A methionine sits on a helix of the target, with acidic side chains on either side of it. The target is an HPt domain-containing protein from the Acinetobacter calcoaceticus/baumannii complex, and the binder is a nanobody. All structures and changes in binding here are predictions, not measurements.

Target sequence: MYKDFIINQIESSIKNMEDALSLDSKFNQQRQLNETMHYAKGLVTGLGLANVIDLNEYKMYIEDISDQHSALLEKIASNVLGKV

Starting nanobody: QVQLQESGGGLVQAGGSLRLSCAASGHTFSSYAMGWFRQAPGKEREFVGAISRSGDGTSYADSVKDRFTISRDNAKNTVYLEMNNLKPEDTAVYYCAAIQRFSRFRLTEESVDYWGQGTQVTVSS

Predicted structure:
């Protein structure tokens, strides 16, 4: 029960990482991207500390969030001359 | 585009072991998390397990935990499913799946970007 609730919060935060690209400035895009990434990772860490997920699952989720952050950050960087 | 082809399915007796392979072509294999799903007759396709892009993280369905092991070889663009202590309820078509994780945390059918064709595993009692 609580596992599903926390997973839904993690997924919501990941969606907010994506939504950062809709903001008007690179500063706000990067700020929201970083804040929502850290929130999502914090929730995953909490699941690991509570033994709701094992170490292998923890590594998988952290890697996934980090990969998404890197990909979105590259999208922000590649839009250096304009908005896309 | 990634194209996925499973192999290694077949008939095996209960308690036996089988190793499935999934060869990837097209795009950079190391850019994808990889997964295995299965579909038994008359049932919905279900998650079996997944492995992270680097191979360091794994996740398994409870029904196969400690019996199945996923590994990957990024140099050969191949993901493996080692199935041990097989049971008749493991009988299904097994599908390889490639997942690019821009917007998805939970590993469900809807997370999958590319599917393989499937390989039949039949476990006799």
């Amino acid at each position: 029960m609580y596992k599903d609730f926390i997973i839904n919060q993690i997924e919501s935060s990941i969606k907010n990482m994506e939504d950062a690209l809709s903001l008007d400035s690179k500063f706000n895009q990067q700020r929201q991207l970083n804040e929502t990434m850290h929130y999502a990772k914090g929730l995953v860490t909490g699941l690991g500390l509570a033994n709701v997920i094992d170490l292998n699952e923890y590594k998988m989720y952290i890697e996934d969030i980090s990969d998404q952050h890197s990909a979105l950050l590259e999208k922000i960087a590649s839009n250096v001359l304009g908005k896309v | 585009q990634v194209q996925l082809q499973e192999s290694g399915g077949g008939l095996v007796q209960a308690g036996g072991s089988l190793r499935l392979s999934c060869a990837a072509s097209g795009h950079t294999f190391s850019s994808y998390a990889m997964g295995w799903f299965r579909q038994a007759p008359g049932k919905e396709r279900e998650f079996v397990g997944a492995i992270s892009r680097s191979g360091d993280g794994t996740s398994y369905a409870d029904s196969v935990k400690d019996r199945f092991t996923i590994s990957r070889d990024n140099a050969k663009n191949t993901v493996y499913l080692e199935m041990n202590n097989l049971k008749p309820e493991d009988t299904a078509v097994y599908y390889c799946a490639a997942i690019q994780r821009f917007s998805r945390f939970r590993l469900t059918e809807e997370s999958v970007d590319y599917w393989g064709q499937g390989t039949q595993v039949t476990v006799s009692s």

Both chains are numbered sequentially, with no antibody scheme. That methionine is the target's Met60, and the nanobody's Ala50, Ser52 and Leu107 start out against it. In the CDR2 loop, Ser52, Arg53 and Ser54 hydrogen-bond to the target's Glu63, while CDR3 reaches toward its Ile7 and Glu11. Every replacement is in the nanobody, and each round builds on the best design so far.

What does S103L/F105R do to the starting design? Computed binding goes down, and the model cannot place the variant with confidence. The nanobody's Phe105 had rested on the target's Ile7, Ile10, Glu11, Val44 and Tyr61, while Ser103 only grazed the surface. A charge may suit that mostly nonpolar patch poorly, or leucine may crowd position 103. Neither is kept.

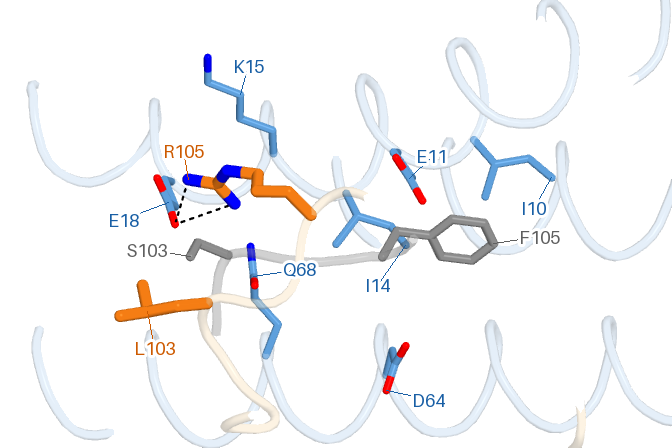
F105R and S103L near the target's Ile10, Glu11 and Gln68, with old side chains gray, new ones orange and target residues blue. The close-ups each come from a single predicted structure, whose polar contacts are dashed; the text counts only contacts that most of the models share.

How about F102L/R104G/F105L/L107R? This set is expected to help, and it becomes the best design so far. The nanobody shifts, and Leu102 settles on the target's Ala71 and Leu72, a nonpolar surface that suits leucine. Arg107 leaves Met60 for the target's Ile7 and a backbone hydrogen bond to Glu11. Gly104 replaces an arginine with no stable partner, and Leu105 gives up the phenylalanine's broad packing. No single replacement can take the credit.

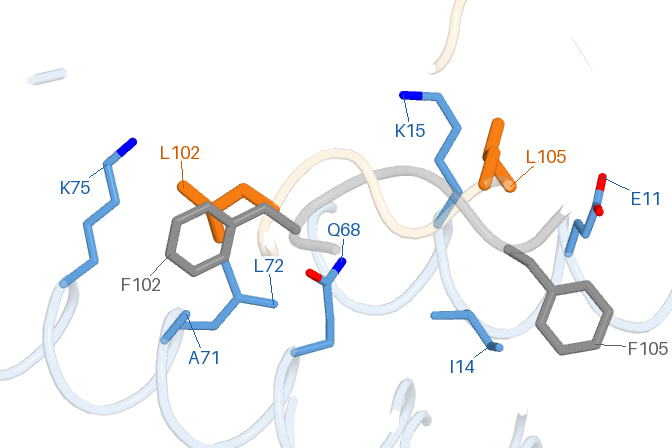
F105L and F102L, with the target's Glu11, Ala71 and Leu72.

What happens with Q100K/L105I? Computed binding goes up, and both are carried forward. Where Leu105 only brushed the target's Glu11, Ile105 lies against Met60 and Asp64 and makes a backbone hydrogen bond to the latter. The nanobody's Arg106 also picks up the target's Ile14. Position 100 has no lasting contact before or after, so isoleucine looks the likelier contributor, though lysine's charge could suit this acidic surface.

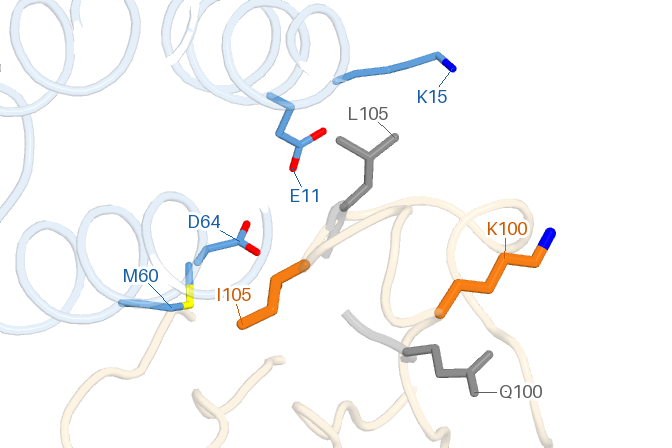
L105I and Q100K, with the target's Glu11, Met60 and Asp64.

Does R101K/S103P improve on that? It is expected to hurt, and is dropped. Position 101 stays at the fringe, while Pro103 presses on the target's Gln68. Some contacts appear nearby, but the nanobody's Leu102 loses its backbone hydrogen bond to Gln68, and its Ser59 comes off Met60. Proline may restrict the shape of the loop.

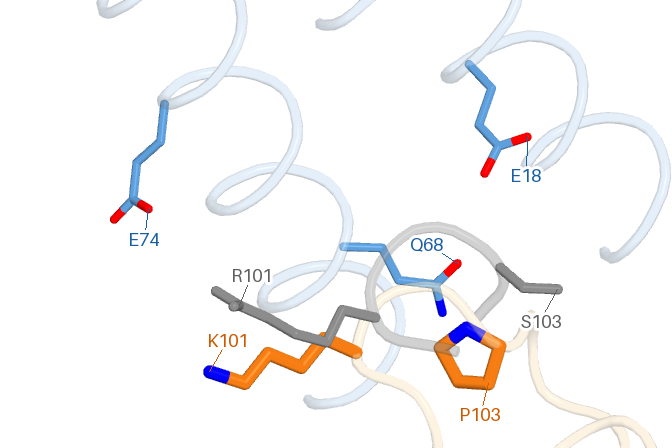
S103P and R101K, with the target's Glu18, Gln68 and Glu74.

And L102I/R106I? Computed binding falls, so the design stays as it was. Ile102 keeps the target's Ala71 and Leu72 and adds Glu18, but loses Lys75 and the bond to Gln68. Ile106 reaches Met60, yet cannot form the salt bridge that arginine made with the target's Asp64. Either loss could matter.

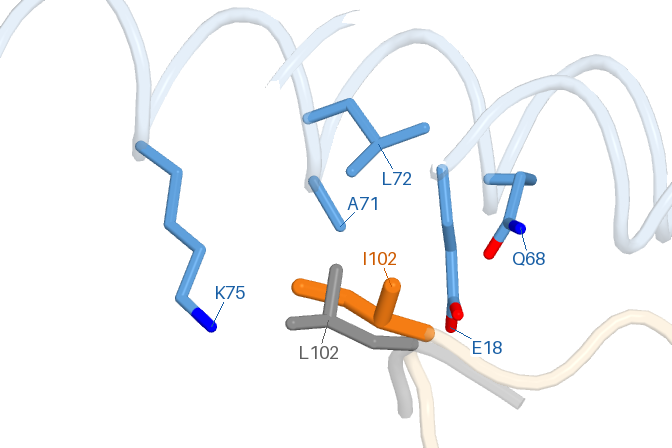
L102I among the target's Gln68, Ala71, Leu72 and Lys75.

What comes of D56G/L102F/G104W/R107F? Computed binding drops sharply, with no reliable placement. Removing the nanobody's Asp56 should ease repulsion from the target's Glu63. But three aromatic rings arrive in CDR3, one replacing a glycine right beside the target's Asp64 and Gln68, and their bulk may outweigh any relief. The set is discarded.

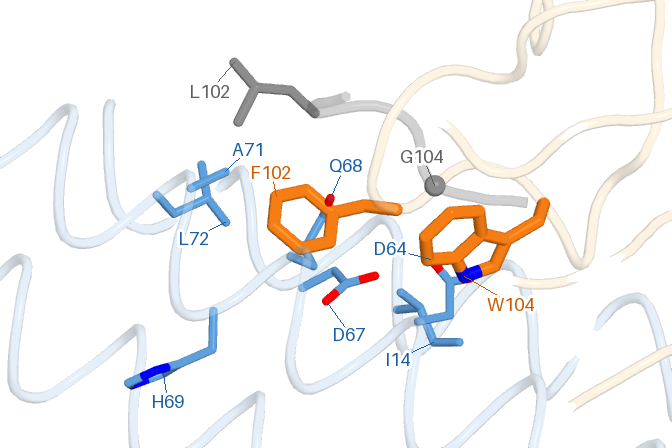
L102F and G104W laid onto the earlier design's pose, near the target's Asp64, Gln68 and Leu72.

How does L102F/S103A/I105L/R107F fare? It is expected to hurt a great deal, and is not kept. The nanobody moves, and Phe102 leaves the target's Ala71, Leu72 and Lys75 for the polar Asp67 and Gln68. Leu105 and Phe107 both meet Met60, while Ala103 makes only light contact. New hydrogen bonds form in CDR3, but the nanobody's Thr58 loses its backbone pairing with the target's Glu57, suggesting that the rearrangement costs CDR2 some of its grip.

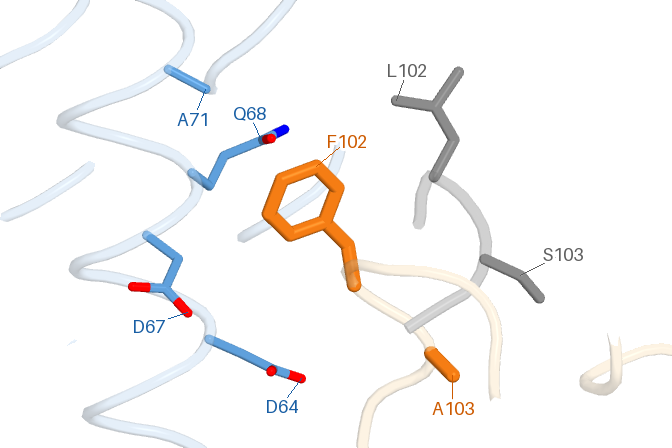
L102F and S103A, with the old binder laid onto the new pose, by the target's Asp67 and Gln68.

What about S52P/S59P in CDR2? Computed binding goes far down, the complex becomes uncertain, and both serines stay. Each had rested on the target's Met60, and Ser52 also hydrogen-bonded to Glu63. Proline has neither a hydroxyl nor a backbone NH to donate, and it may distort the loop.

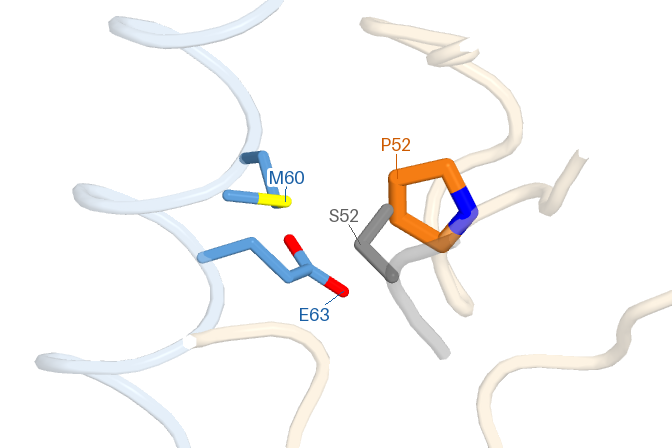
S52P beside the target's Met60 and Glu63.

What is the effect of S54D/S103A? The pair is expected to hurt badly, and is set aside with no dependable pose. The nanobody's Ser54 had held the target's Glu63 through both backbone and side chain. Aspartate puts a negative charge against that carboxylate, a plausible cause, although the alanine's share is unknown.

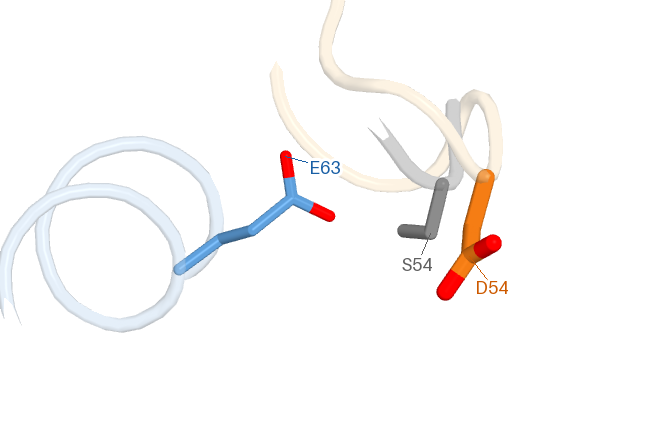
S54D next to the target's Glu63.

Where does S59G/S103G lead? Computed binding rises, giving a new best design so far. Gly103 makes backbone hydrogen bonds to the target's Glu18 and Gln68, which serine only skimmed, perhaps because glycine lets the loop come closer. The nanobody's Arg107 gains salt bridges to the target's Glu11 and Glu57, and its Arg53 packs against Glu63. In exchange, Gly59 has less contact with Met60, Leu102 loses its bond to Gln68, and Arg106 loses Ile14 and a hydrogen bond.

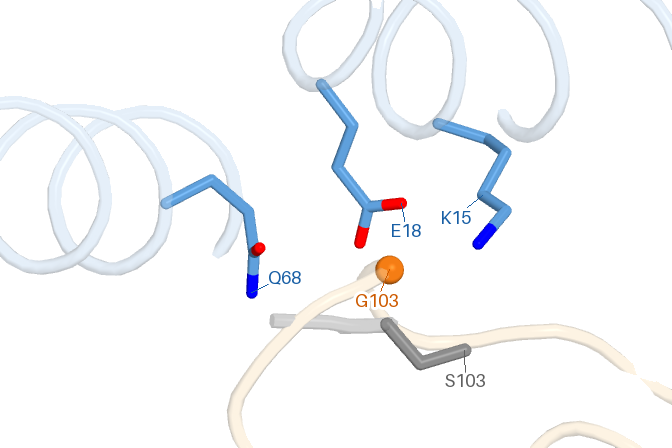
S103G, with the target's Lys15, Glu18 and Gln68.

What follows from R53K/G104L? Computed binding goes down steeply, and neither is retained. The nanobody's Arg53 had formed salt bridges with the target's Glu63 and Asp67. Lysine, lacking arginine's broad charged tip, keeps only the one to Asp67. Leu104 wedges against the target's Met60 and Asp64, and the nanobody shifts, so its extra bulk may also contribute.

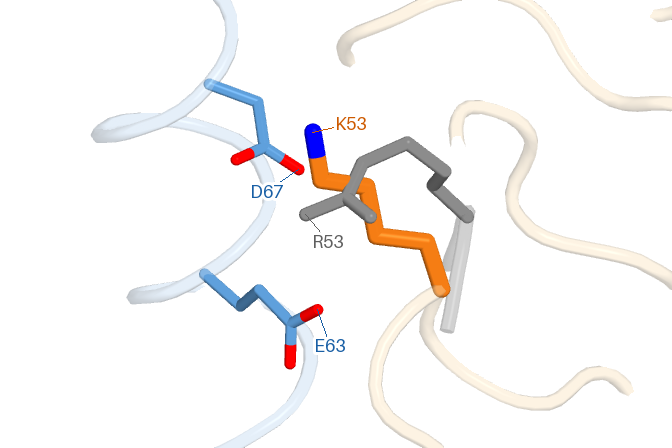
R53K with the target's Glu63 and Asp67.

How does G57R/G103D/G104W/R107L turn out? It is expected to hurt greatly and is rejected, with no trustworthy pose. Three glycines close to the target gain side chains, which may not fit. Asp103 also brings negative charge toward the target's Glu18, and Leu107 cannot form arginine's salt bridges.

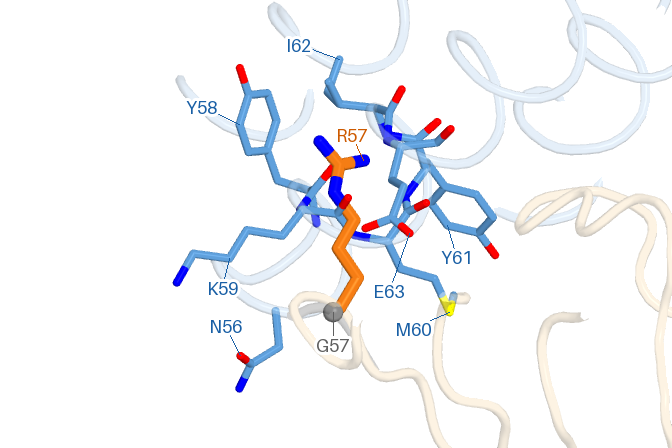
G57R laid onto the earlier design's pose, near the target's Asn56, Lys59 and Met60.

What does S54D/G103R bring? Computed binding falls a long way, the placement is again unclear, and the pair is dropped. Arg103 might seem a match for the target's Glu18, but it occupies a spot where the bare backbone was making the bonds. Asp54 again faces the target's Glu63, so the two effects cannot be separated.

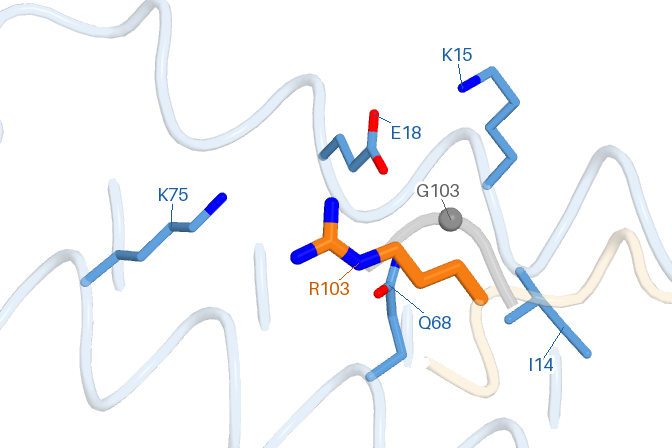
G103R among the target's Ile14, Glu18 and Gln68.

And G57K/T58S? A large loss of computed binding follows, with no convincing pose, and neither is kept. The nanobody's Gly57 lay close to the target's Asn56, Lys59 and Met60, so lysine may bring both crowding and repulsion. Serine could in principle keep Thr58's backbone bonds to the target's Asn56 and Glu57, making position 57 the stronger suspect.

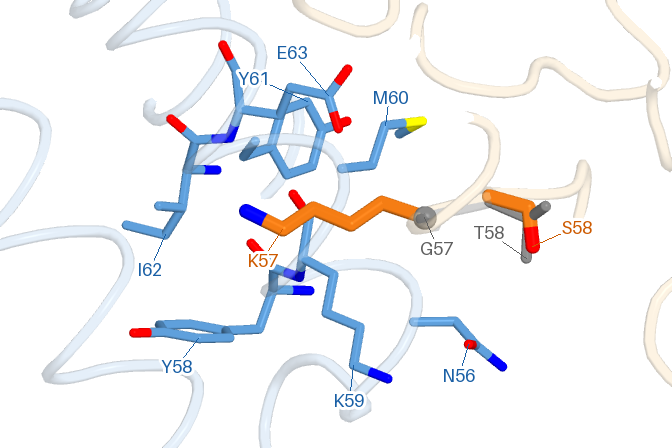
G57K and T58S laid onto the earlier design's pose, by the target's Asn56, Lys59 and Met60.

What happens with R101V/L102F/G104W/R107F? The set is expected to hurt severely and is discarded, its position on the target unresolved. Arg101 only grazed the target's Gln68, but the other replacements disturb Leu102's nonpolar fit, fill the space at Gly104 and remove Arg107's charge. The same three rings appeared together in an earlier large loss.

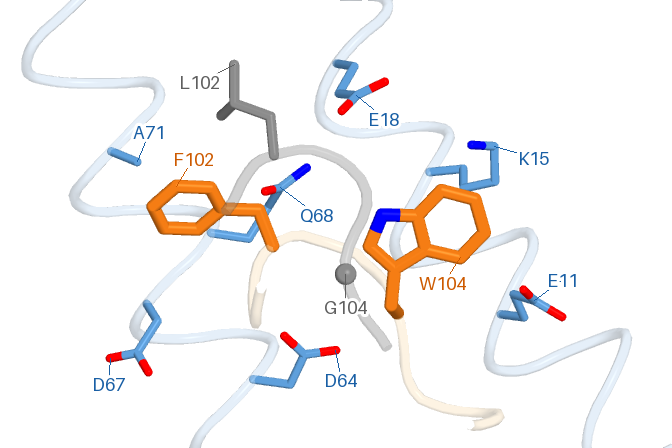
L102F and G104W, with the target's Asp64, Gln68 and Ala71.

What does L102Y/G104R do? Computed binding goes down heavily, so the pair is left out. Tyr102 keeps the target's Ala71 and Leu72 but loses Lys75, while Arg104 gains salt bridges to Asp64 and Asp67. These contacts look reasonable and do not explain so large a drop.

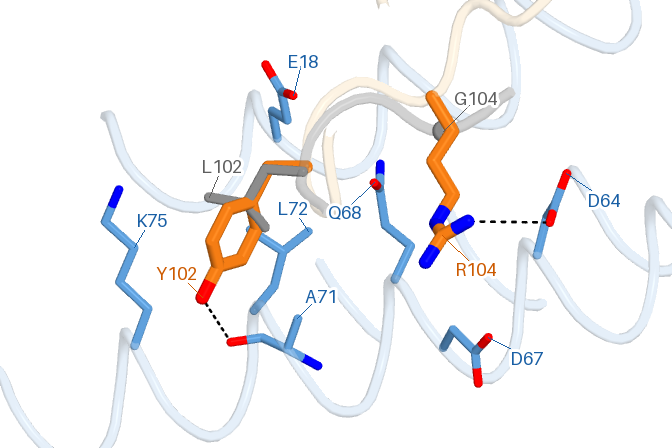
L102Y and G104R, with the target's Asp64, Asp67, Ala71 and Leu72.

The best design overall comes from the S59G/S103G round and differs from the start by S59G/Q100K/F102L/S103G/R104G/F105I/L107R. Its computed binding is far higher, and its interface is modelled with confidence.

Final nanobody: QVQLQESGGGLVQAGGSLRLSCAASGHTFSSYAMGWFRQAPGKEREFVGAISRSGDGTGYADSVKDRFTISRDNAKNTVYLEMNNLKPEDTAVYYCAAIKRLGGIRRTEESVDYWGQGTQVTVSS

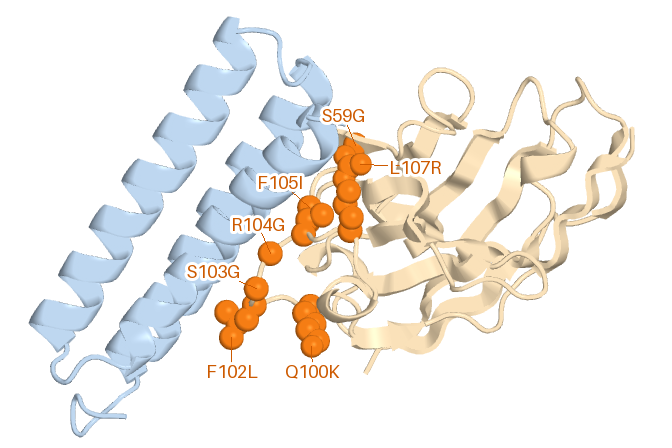
The whole final complex, with the target pale blue, the nanobody pale orange and side chains that differ from the start as orange spheres.

The predictions favor a nanobody that meets this acidic face with hydrogen-bond donors and arginines. In CDR2, Ser52 and Ser54 hold the target's Glu63, Arg53 spans Glu63 and Asp67, and Thr58 pairs backbone to backbone with Asn56 and Glu57. In CDR3, they favor aliphatic side chains, with Leu102 on the target's Ala71, Leu72 and Lys75 and Ile105 on Met60 and Asp64. Arg106 lies against the target's Glu11, and Arg107 bridges Glu11 and Glu57.

They also favor glycine at nanobody positions 57, 103 and 104, where the loops run close to the target. The things to avoid appear to be bulk at those positions, aromatic rings at 102 and 107, aspartate at 54 and proline in these loops. Since every round combines replacements, each preference is an inference.